User: The target is a tRNA N(3)-methylcytidine methyltransferase from Pentapetalae: MAAAISVTPLVPYNRKRRPSAVKLRCYNGVEEDRKQWEKFYKRHQNKFFKDRHYLEKDWGHYFCHPKVLLEAGCGAGNTIFPLAKKYPQLYIHACDFSHHAVTLVKSHPNFRKDQINVFVCNIAEENLCDHIMPASVDIVTLVFTLSAVSPEKMPIIIQNLGLVLKPNGHVLFRDYAIGDYAQTMLMNKNQVISENFYFRGDGTCSYYFSEDFLSRLFERAGFVVVDVNTYNKEIINRARNITMQRRWIRAVFRRP

The starting nanobody is: QVQLQESGGGLVQAGGSLRLSCAASGRTSSIVNMGWFRQAPGKEREFVATINLRVDNTYYTDSVKGRFTISRDNAKNTVYLQMNSLKPDDTAVYYCAATDTARGPSYKESGYDYWGQGTQVTVSS

Predicted complex (target, then binder):
């Protein structure tokens, strides 16, 4: 996601009625955020094959037979379009709470109405069974989606996914991990909402997962933990002489 | 641009079997889902069965599970409904439905764009 690049000094503090940080960050420059969204999606479309190699390397065997896939939090399609191209036999459901994101998916050059069912849905509040046959999905991908949601809503989301998954269906999870460089930066900027949950500069939110928290979250919803791993990568910004420890978590859960 | 023609309806004794066929013509290569609905006299039209033609997933309403089977013949773009152990309550006009658009859920009428004229199934006691 490309955040708004314009940096404006914060408005002076209002002692009793200062605007809610959540409201301001969520709707900070709504018109400008929309323009940055369009720019962000265009840029990712141009780089989307490069950024998606890991899907084939790590998860390819989940996609290689005719299967029903749900991408929860599909954004502009950065995950579903590489998968649709590589695995044309997939039948894909894709949802996002953003009408704009869904519009971008429908207008994407590689969109095919006979393969991809894309729809607006807030999976924390709406029943996925209104859009997808119960117990019909083989694979759910949750890629940088759950971190954007407050922790107290995560159990409801996972339960919702369980309604549409087949018995023995899988959830493929990738998201931010505790100890990531970005987490440290957000803590240093005093952008904490609650434990491991932060505001970002673009008005969105991010949660940083531990393996234990993630595993318990899914287990409480009745899933079996198949695999949970934290991955580290050092990224060197030579112009700034900075070494950034990036950390992600990948996991696989199975609906019994 | 897709036309559906049902056949195989008729009169049958309770406990008997009947096989309905739905032949699709026109732009059939883009069809994603085909299904069956039925409407008994004085009742609303209800879902019976559906098949996703890309992945062969099937779904049935509870009252027909274990008795009815939906299947297909890709060479002819034909879908079948094999109806076994028929009951008087199965008496209805049976409609074939299809869509060329991935959408869901497939068990609702709103998930289908093309409809046949219907075929009468009458189950006598």
């Amino acid at each position: 996601m490309a955040a708004a690049i314009s940096v404006t000094p914060l408005v002076p503090y209002n002692r009793k009625r200062r605007p809610s940080a959540v409201k301001l960050r969520c709707y900070n420059g709504v018109e400008e955020d929309r323009k940055q969204w369009e720019k962000f999606y265009k840029r990712h479309q141009n780089k989307f094959f490069k950024d998606r190699h890991y899907l084939e390397k790590d998860w390819g065997h989940y996609f290689c037979h005719p299967k029903v896939l749900l991408e929860a939090g599909c954004g502009a399609g950065n995950t579903i379009f590489p998968l649709a191209k590589k695995y044309p036999q997939l039948y894909i459901h894709a949802c996002d709470f953003s009408h704009h994101a869904v519009t971008l998916v429908k207008s994407h050059p590689n969109f095919r109405k006979d393969q991809i069912n894309v729809f607006v849905c807030n999976i924390a509040e709406e029943n996925l069974c209104d859009h997808i046959m119960p117990a019909s999905v083989d694979i759910v991908t949750l890629v940088f989606t759950l971190s954007a949601v407050s922790p107290e809503k995560m159990p409801i989301i996972i339960q919702n996914l369980g309604l549409v998954l087949k018995p023995n269906g899988h959830v493929l999870f990738r998201d931010y991990a505790i100890g990531d460089y970005a987490q440290t930066m957000l803590m240093n900027k005093n952008q904490v909402i609650s434990e491991n949950f932060y505001f970002r500069g673009d008005g969105t939110c991010s949660y940083y997962f531990s393996e234990d928290f993630l595993s318990r979250l899914f287990e409480r919803a009745g899933f079996v933990v198949v695999d949970v791993n934290t991955y580290n990568k050092e990224i060197i910004n030579r112009a700034r002489n900075i070494t950034m420890q990036r950390r992600w978590i990948r996991a696989v859960f199975r609906r019994p | 641009q897709v036309q559906l023609q049902e056949s195989g309806g008729g009169l049958v004794q309770a406990g008997g079997s009947l096989r309905l066929s739905c032949a699709a013509s026109g732009r059939t290569s883009s069809i994603v889902n085909m299904g069956w609905f039925r409407q008994a006299p004085g009742k609303e039209r209800e879902f019976v069965a559906t098949i996703n033609l890309r992945v062969d997933n099937t779904y049935y309403t509870d009252s027909v599970k274990g008795r009815f089977t939906i299947s297909r013949d890709n060479a002819k773009n034909t879908v079948y409904l094999q109806m076994n152990s028929l009951k008087p309550d199965d008496t209805a006009v049976y409609y074939c439905a299809a869509t060329d658009t991935a959408r869901g859920p497939s068990y609702k009428e709103s998930g289908y764009d093309y409809w046949g004229q219907g075929t009468q199934v009458t189950v006598s006691s």

Where do they meet?

Expert: The binder's CDR loops cover target strand residues around Tyr91, flanked by Pro66 to Val68, Lys113 to Asn117 and Cys129 to Met133. Numbering is sequential along each chain, not an antibody scheme. All structures and binding effects here are computed from modelled interfaces, not measured.

User: Does p.Val55Leu in CDR2 hurt binding?

Expert: Yes, predicted binding falls sharply. Val55 rests against target Pro66 and Val68, whereas leucine meets target Tyr91 instead, and binder Asn57 loses its hydrogen bond to target Lys166. The longer side chain seems to fit poorly. The starting design remains the current lead.

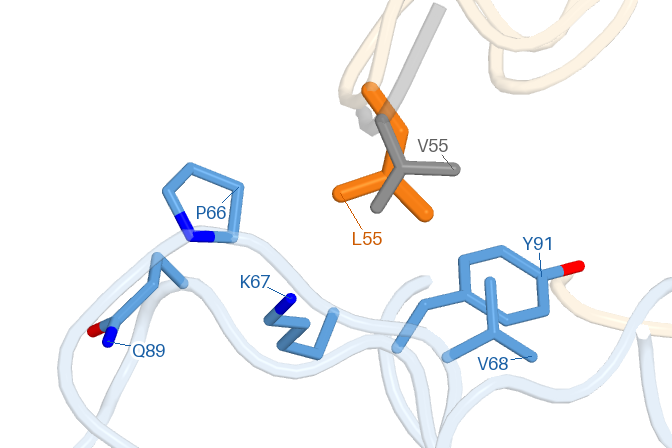
p.Val55Leu near target Pro66, Val68 and Tyr91, with the old side chain gray, the new one orange and target residues blue. Each close-up shows one of several predicted models, with close polar atoms joined by dashes; the discussion ignores those that don't recur across predictions.

User: Would p.Asn52Leu in CDR2 be expected to raise or lower binding?

Expert: Raise it, most likely. Both residues lie against target Tyr91, but a hydrocarbon side chain plausibly suits that ring better than a polar amide. Binder Arg54 also gains contact with target Gln89, though binder Tyr107 loses a hydrogen bond. This variant becomes the current lead.

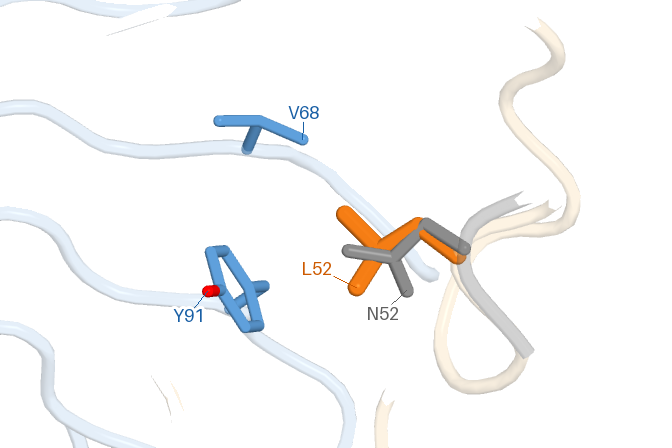
p.Asn52Leu beside target Val68 and Tyr91.

User: Could p.Asn57Ser in CDR2 weaken the interaction?

Expert: Yes, it is predicted to. In the current lead, Asn57 only grazes target Val68, Ser136 and Lys166, and the shorter serine grazes Val68 and Lys166. So small a difference hardly explains the outcome. Asn57 stays.

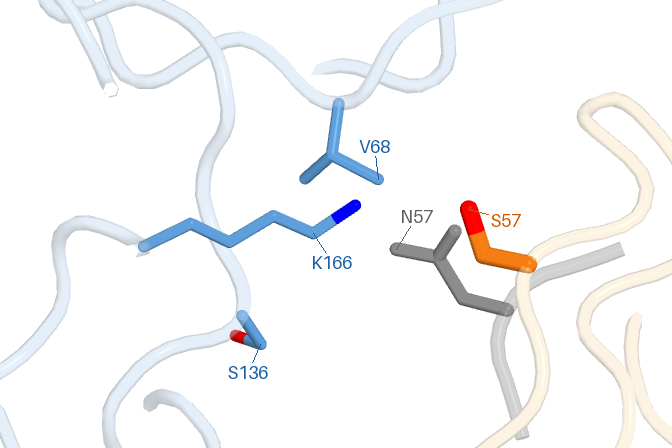
p.Asn57Ser with target Val68, Ser136 and Lys166.

User: Is p.Gly104Asn in CDR3 deleterious?

Expert: Yes, according to the prediction. Glycine just brushes target Asn117 and His131, while asparagine hydrogen-bonds to the His131 backbone and leans on His131 and Ile132. The added contacts do not account for a loss; perhaps the loop needs glycine's backbone freedom. Gly104 is kept.

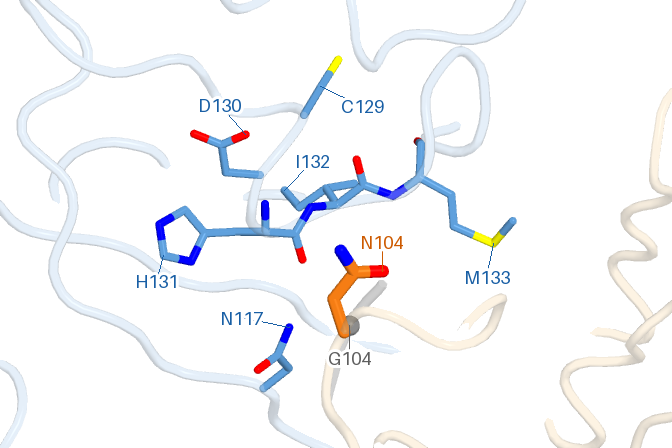
p.Gly104Asn near target Asn117, His131 and Ile132.

User: Does p.Pro105Leu in CDR3 hurt binding?

Expert: No, it is predicted to help. Leucine keeps proline's contacts with target Asp130, His131 and Met133 and also reaches Ile132. Binder Gly104 gains a backbone-to-backbone hydrogen bond with target Met133. Greater hydrophobic coverage and a less constrained backbone may outweigh the loss of binder Arg54's salt bridge to target Asp114. This is now the current lead.

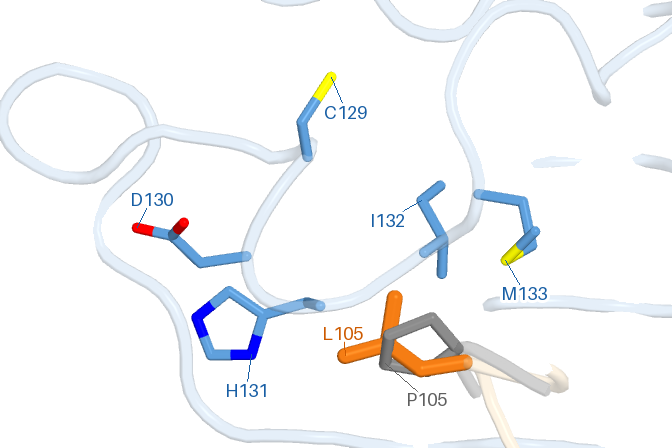
p.Pro105Leu against target Asp130, His131, Ile132 and Met133.

User: Would p.Asn33Phe/p.Val55Thr be expected to raise or lower binding?

Expert: Raise it, most likely. In CDR1, Asn33 has no stable target contact, and phenylalanine lightly touches target Tyr91. Thr55, branched and sized like valine, retains target Pro66 and Lys67 but lets go of Val68. These modest shifts give no clear explanation, and neither substitution can be credited alone. Both enter the current lead.

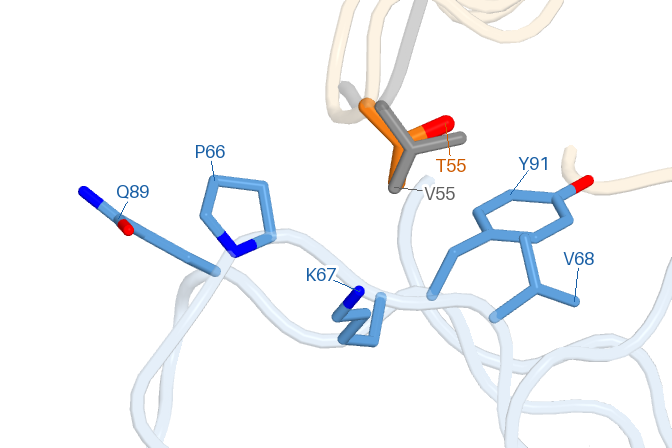
p.Val55Thr beside target Pro66, Lys67 and Val68.

User: Could p.Ser30Val/p.Leu52Ser weaken the interaction?

Expert: Yes, it likely weakens it greatly. In CDR1, valine gives up Ser30's faint contact with target Asp114. Ser52 still touches target Tyr91 and adds a hydrogen bond to it, but the binder shifts, and its Arg54 leaves target Gln89 and Gln115. Losing leucine's hydrophobic bulk is a plausible cause, though the substitutions are not separated. Neither is kept.

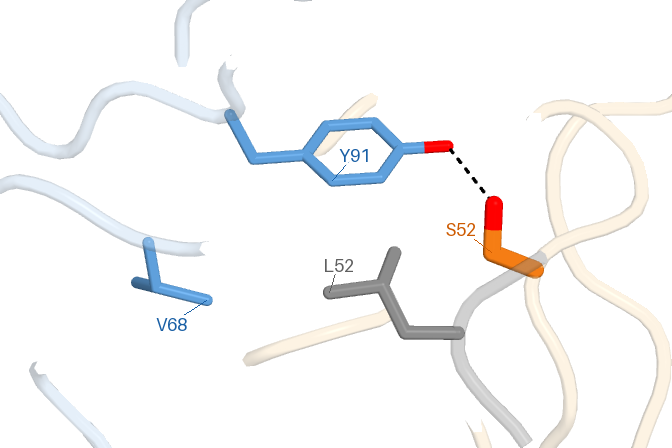
p.Leu52Ser with target Val68 and Tyr91.

User: Is p.Thr55Phe/p.Ser106Ile deleterious?

Expert: Yes, severely so in the prediction. Phe55 trades target Lys67 for Gln89, Leu90 and Tyr91, while binder Arg54 loses Tyr91. In CDR3, Ile106 presses on target Met133, which serine only skims, and binder Leu105 loses that methionine. Either larger residue may be displacing a useful neighbor. The current lead stands.

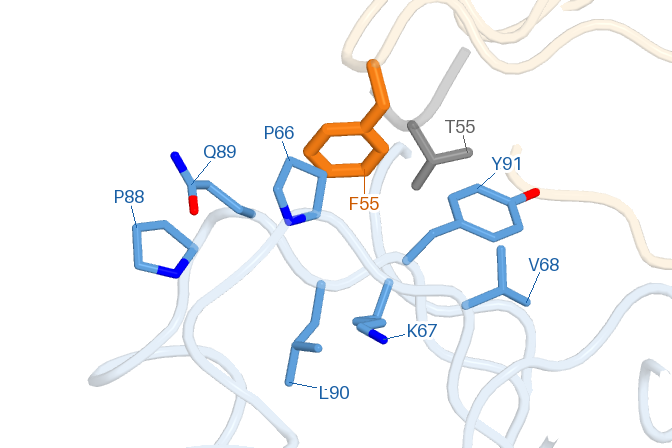
p.Thr55Phe among target Pro66, Gln89, Leu90 and Tyr91.

User: Does p.Arg54Glu/p.Asp100Ser hurt binding?

Expert: Yes, the predicted loss is large. Despite the like charge of nearby target Arg112, CDR2's Arg54 forms a salt bridge with target Asp114 in the current lead, hydrogen-bonds to the Pro88 and Asp114 backbones, and lies along Gln89, Tyr91 and Gln115. Glutamate merely grazes Tyr91. In CDR3, serine forfeits Asp100's salt bridge to target Lys113, and the binder shifts. Charge pairing probably matters, but each residue's share is unknown. Both substitutions are dropped.

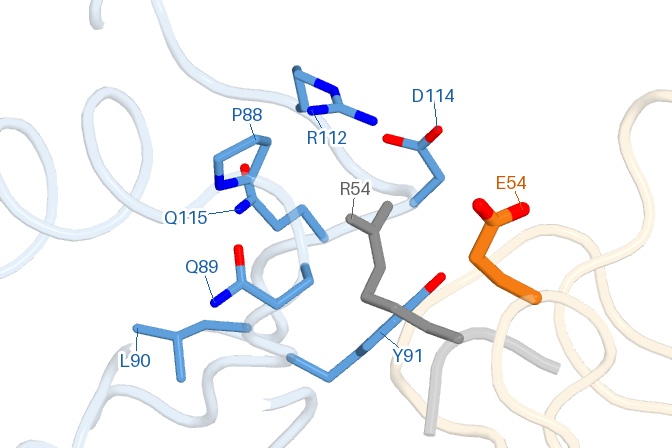
p.Arg54Glu near target Pro88, Tyr91, Arg112 and Asp114.

User: Would p.Ala102Glu in CDR3 be expected to raise or lower binding?

Expert: Lower it, most likely by a lot. Ala102 nestles against target Tyr91, Ile116 and Asn117, with a backbone hydrogen bond to Lys113. Glutamate retains only Asn117. Binder Asp100 also loses its salt bridge, and binder Arg103 its backbone hydrogen bond to target Tyr91. The spot appears too tight or too nonpolar for a long, charged side chain, so alanine stays.

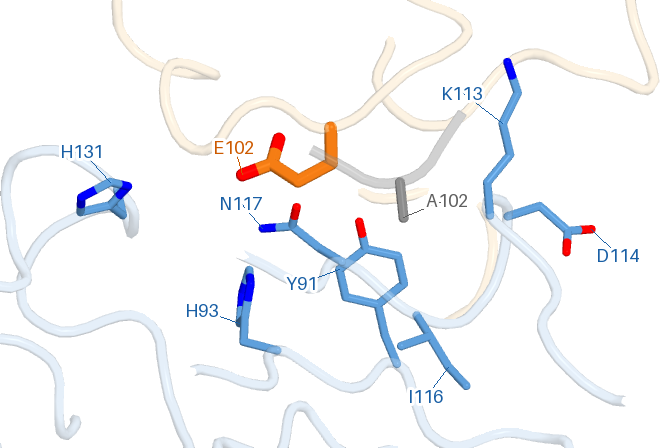
p.Ala102Glu with target Tyr91, Lys113, Ile116 and Asn117.

User: Could p.Ser106Val weaken the interaction?

Expert: Unlikely; predicted binding stays similar. Valine makes fuller contact with target Met133 than serine does, and binder Phe33 settles against target Tyr91, without evident benefit. This tolerance hints that Phe55 was the larger problem when paired with Ile106, though valine is not isoleucine. The current lead keeps Ser106.

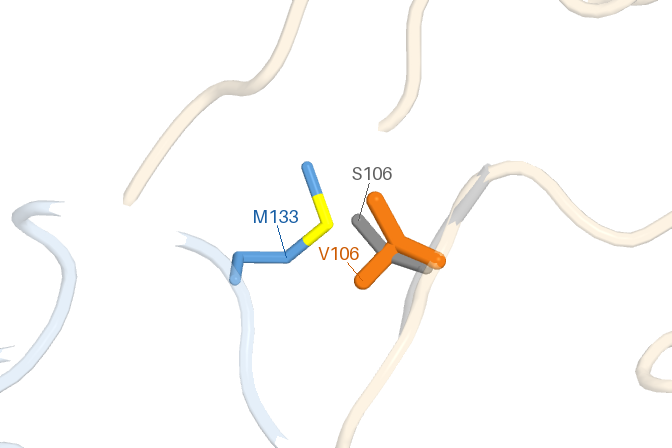
p.Ser106Val beside target Met133.

User: Is p.Val32Asn in CDR1 deleterious?

Expert: Yes, it is predicted to be. Both residues contact target Tyr91 and Asp114, and asparagine adds a hydrogen bond to the Asp114 backbone. That may not repay the cost of stripping water from an amide beside the aromatic ring. Val32 remains.

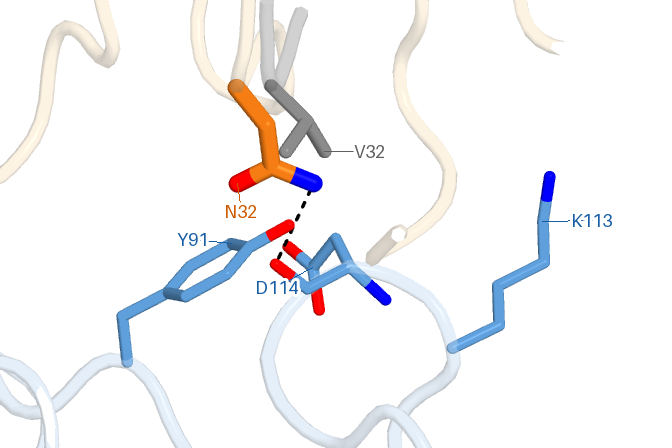
p.Val32Asn near target Tyr91 and Asp114.

User: Does p.Leu52Asn/p.Leu105Ala hurt binding?

Expert: Yes, heavily in the model. Asn52 still meets target Tyr91, but Ala105 abandons target Asp130 to Met133 for Val68 and a backbone hydrogen bond to His93. The binder shifts, and its Arg54 loses target Pro88, Gln89 and Tyr91. Removing both leucines, each favored earlier, probably loosens the hydrophobic fit. The current lead keeps them.

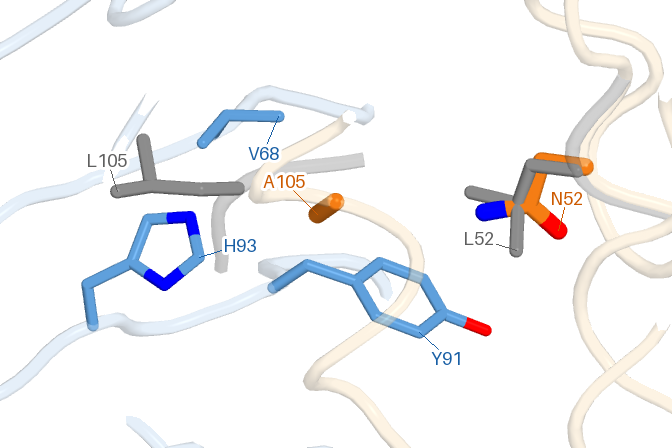
p.Leu52Asn/p.Leu105Ala with target Val68, Tyr91 and His93, the old binder overlaid on the new pose.

User: Would p.Leu105Gly be expected to raise or lower binding?

Expert: Lower it, most likely steeply. Leucine spans target Asp130 to Met133, whereas glycine only brushes His131. As a lone substitution, it supports the inference that this patch needs a sizeable nonpolar side chain. Leu105 stays.

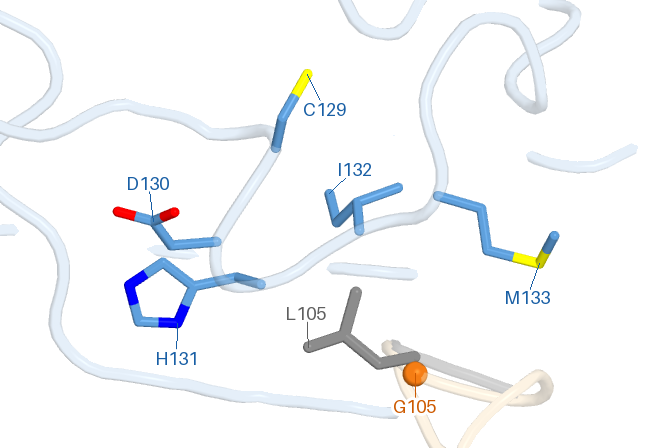
p.Leu105Gly beside target Asp130, His131, Ile132 and Met133.

User: Could p.Ala102Asp weaken the interaction?

Expert: Yes, the predicted weakening is large. Aspartate hydrogen-bonds to target Tyr91 and still touches Asn117, but loses alanine's contact with Ile116 and backbone bond to Lys113. Binder Arg103 and Gly104 lose their backbone bonds to target Tyr91 and Met133. Even a shorter acid seems to unsettle this loop, so the current lead is unchanged.

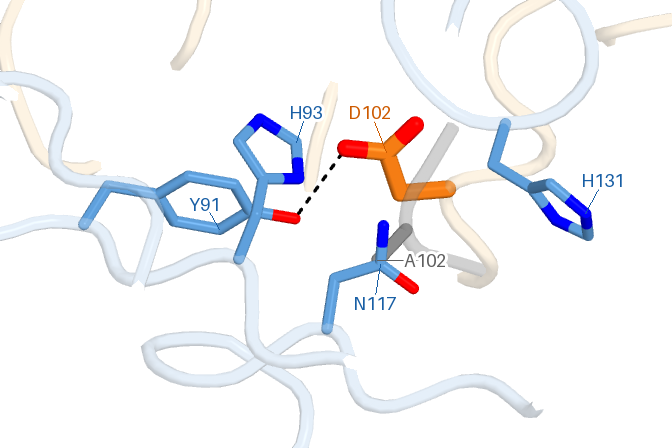
p.Ala102Asp near target Tyr91, Asn117 and His131, the old binder overlaid on the new pose.

User: Which design is best overall?

Expert: The one carrying p.Asn33Phe/p.Asn52Leu/p.Val55Thr/p.Pro105Leu, with a confidently modelled interface and far better predicted binding than the start: QVQLQESGGGLVQAGGSLRLSCAASGRTSSIVFMGWFRQAPGKEREFVATILLRTDNTYYTDSVKGRFTISRDNAKNTVYLQMNSLKPDDTAVYYCAATDTARGLSYKESGYDYWGQGTQVTVSS

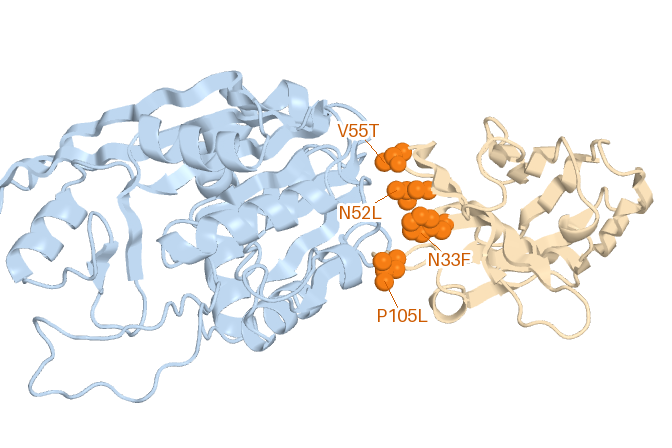
The final complex, target pale blue and binder pale orange, with side chains that differ from the start as orange spheres.

User: What does this target want from a binder?

Expert: The predictions favor nonpolar side chains around target Tyr91, namely binder Val32, Leu52 and a small Ala102, plus Leu105 across target Asp130 to Met133. They favor keeping binder Arg54 and Asp100, tested only together, opposite target Asp114 and Lys113. Binder position 55 appears to suit a compact, branched residue, with Thr55 favored in combination with Phe33. Gly104 and Asn57 are preferred to their tested replacements, while position 106 accepts serine or valine.

They disfavor acids at binder position 102, extra bulk at 55, shrinking Leu105, and exchanging nonpolar contact near target Tyr91 for polar groups, even when a new hydrogen bond forms.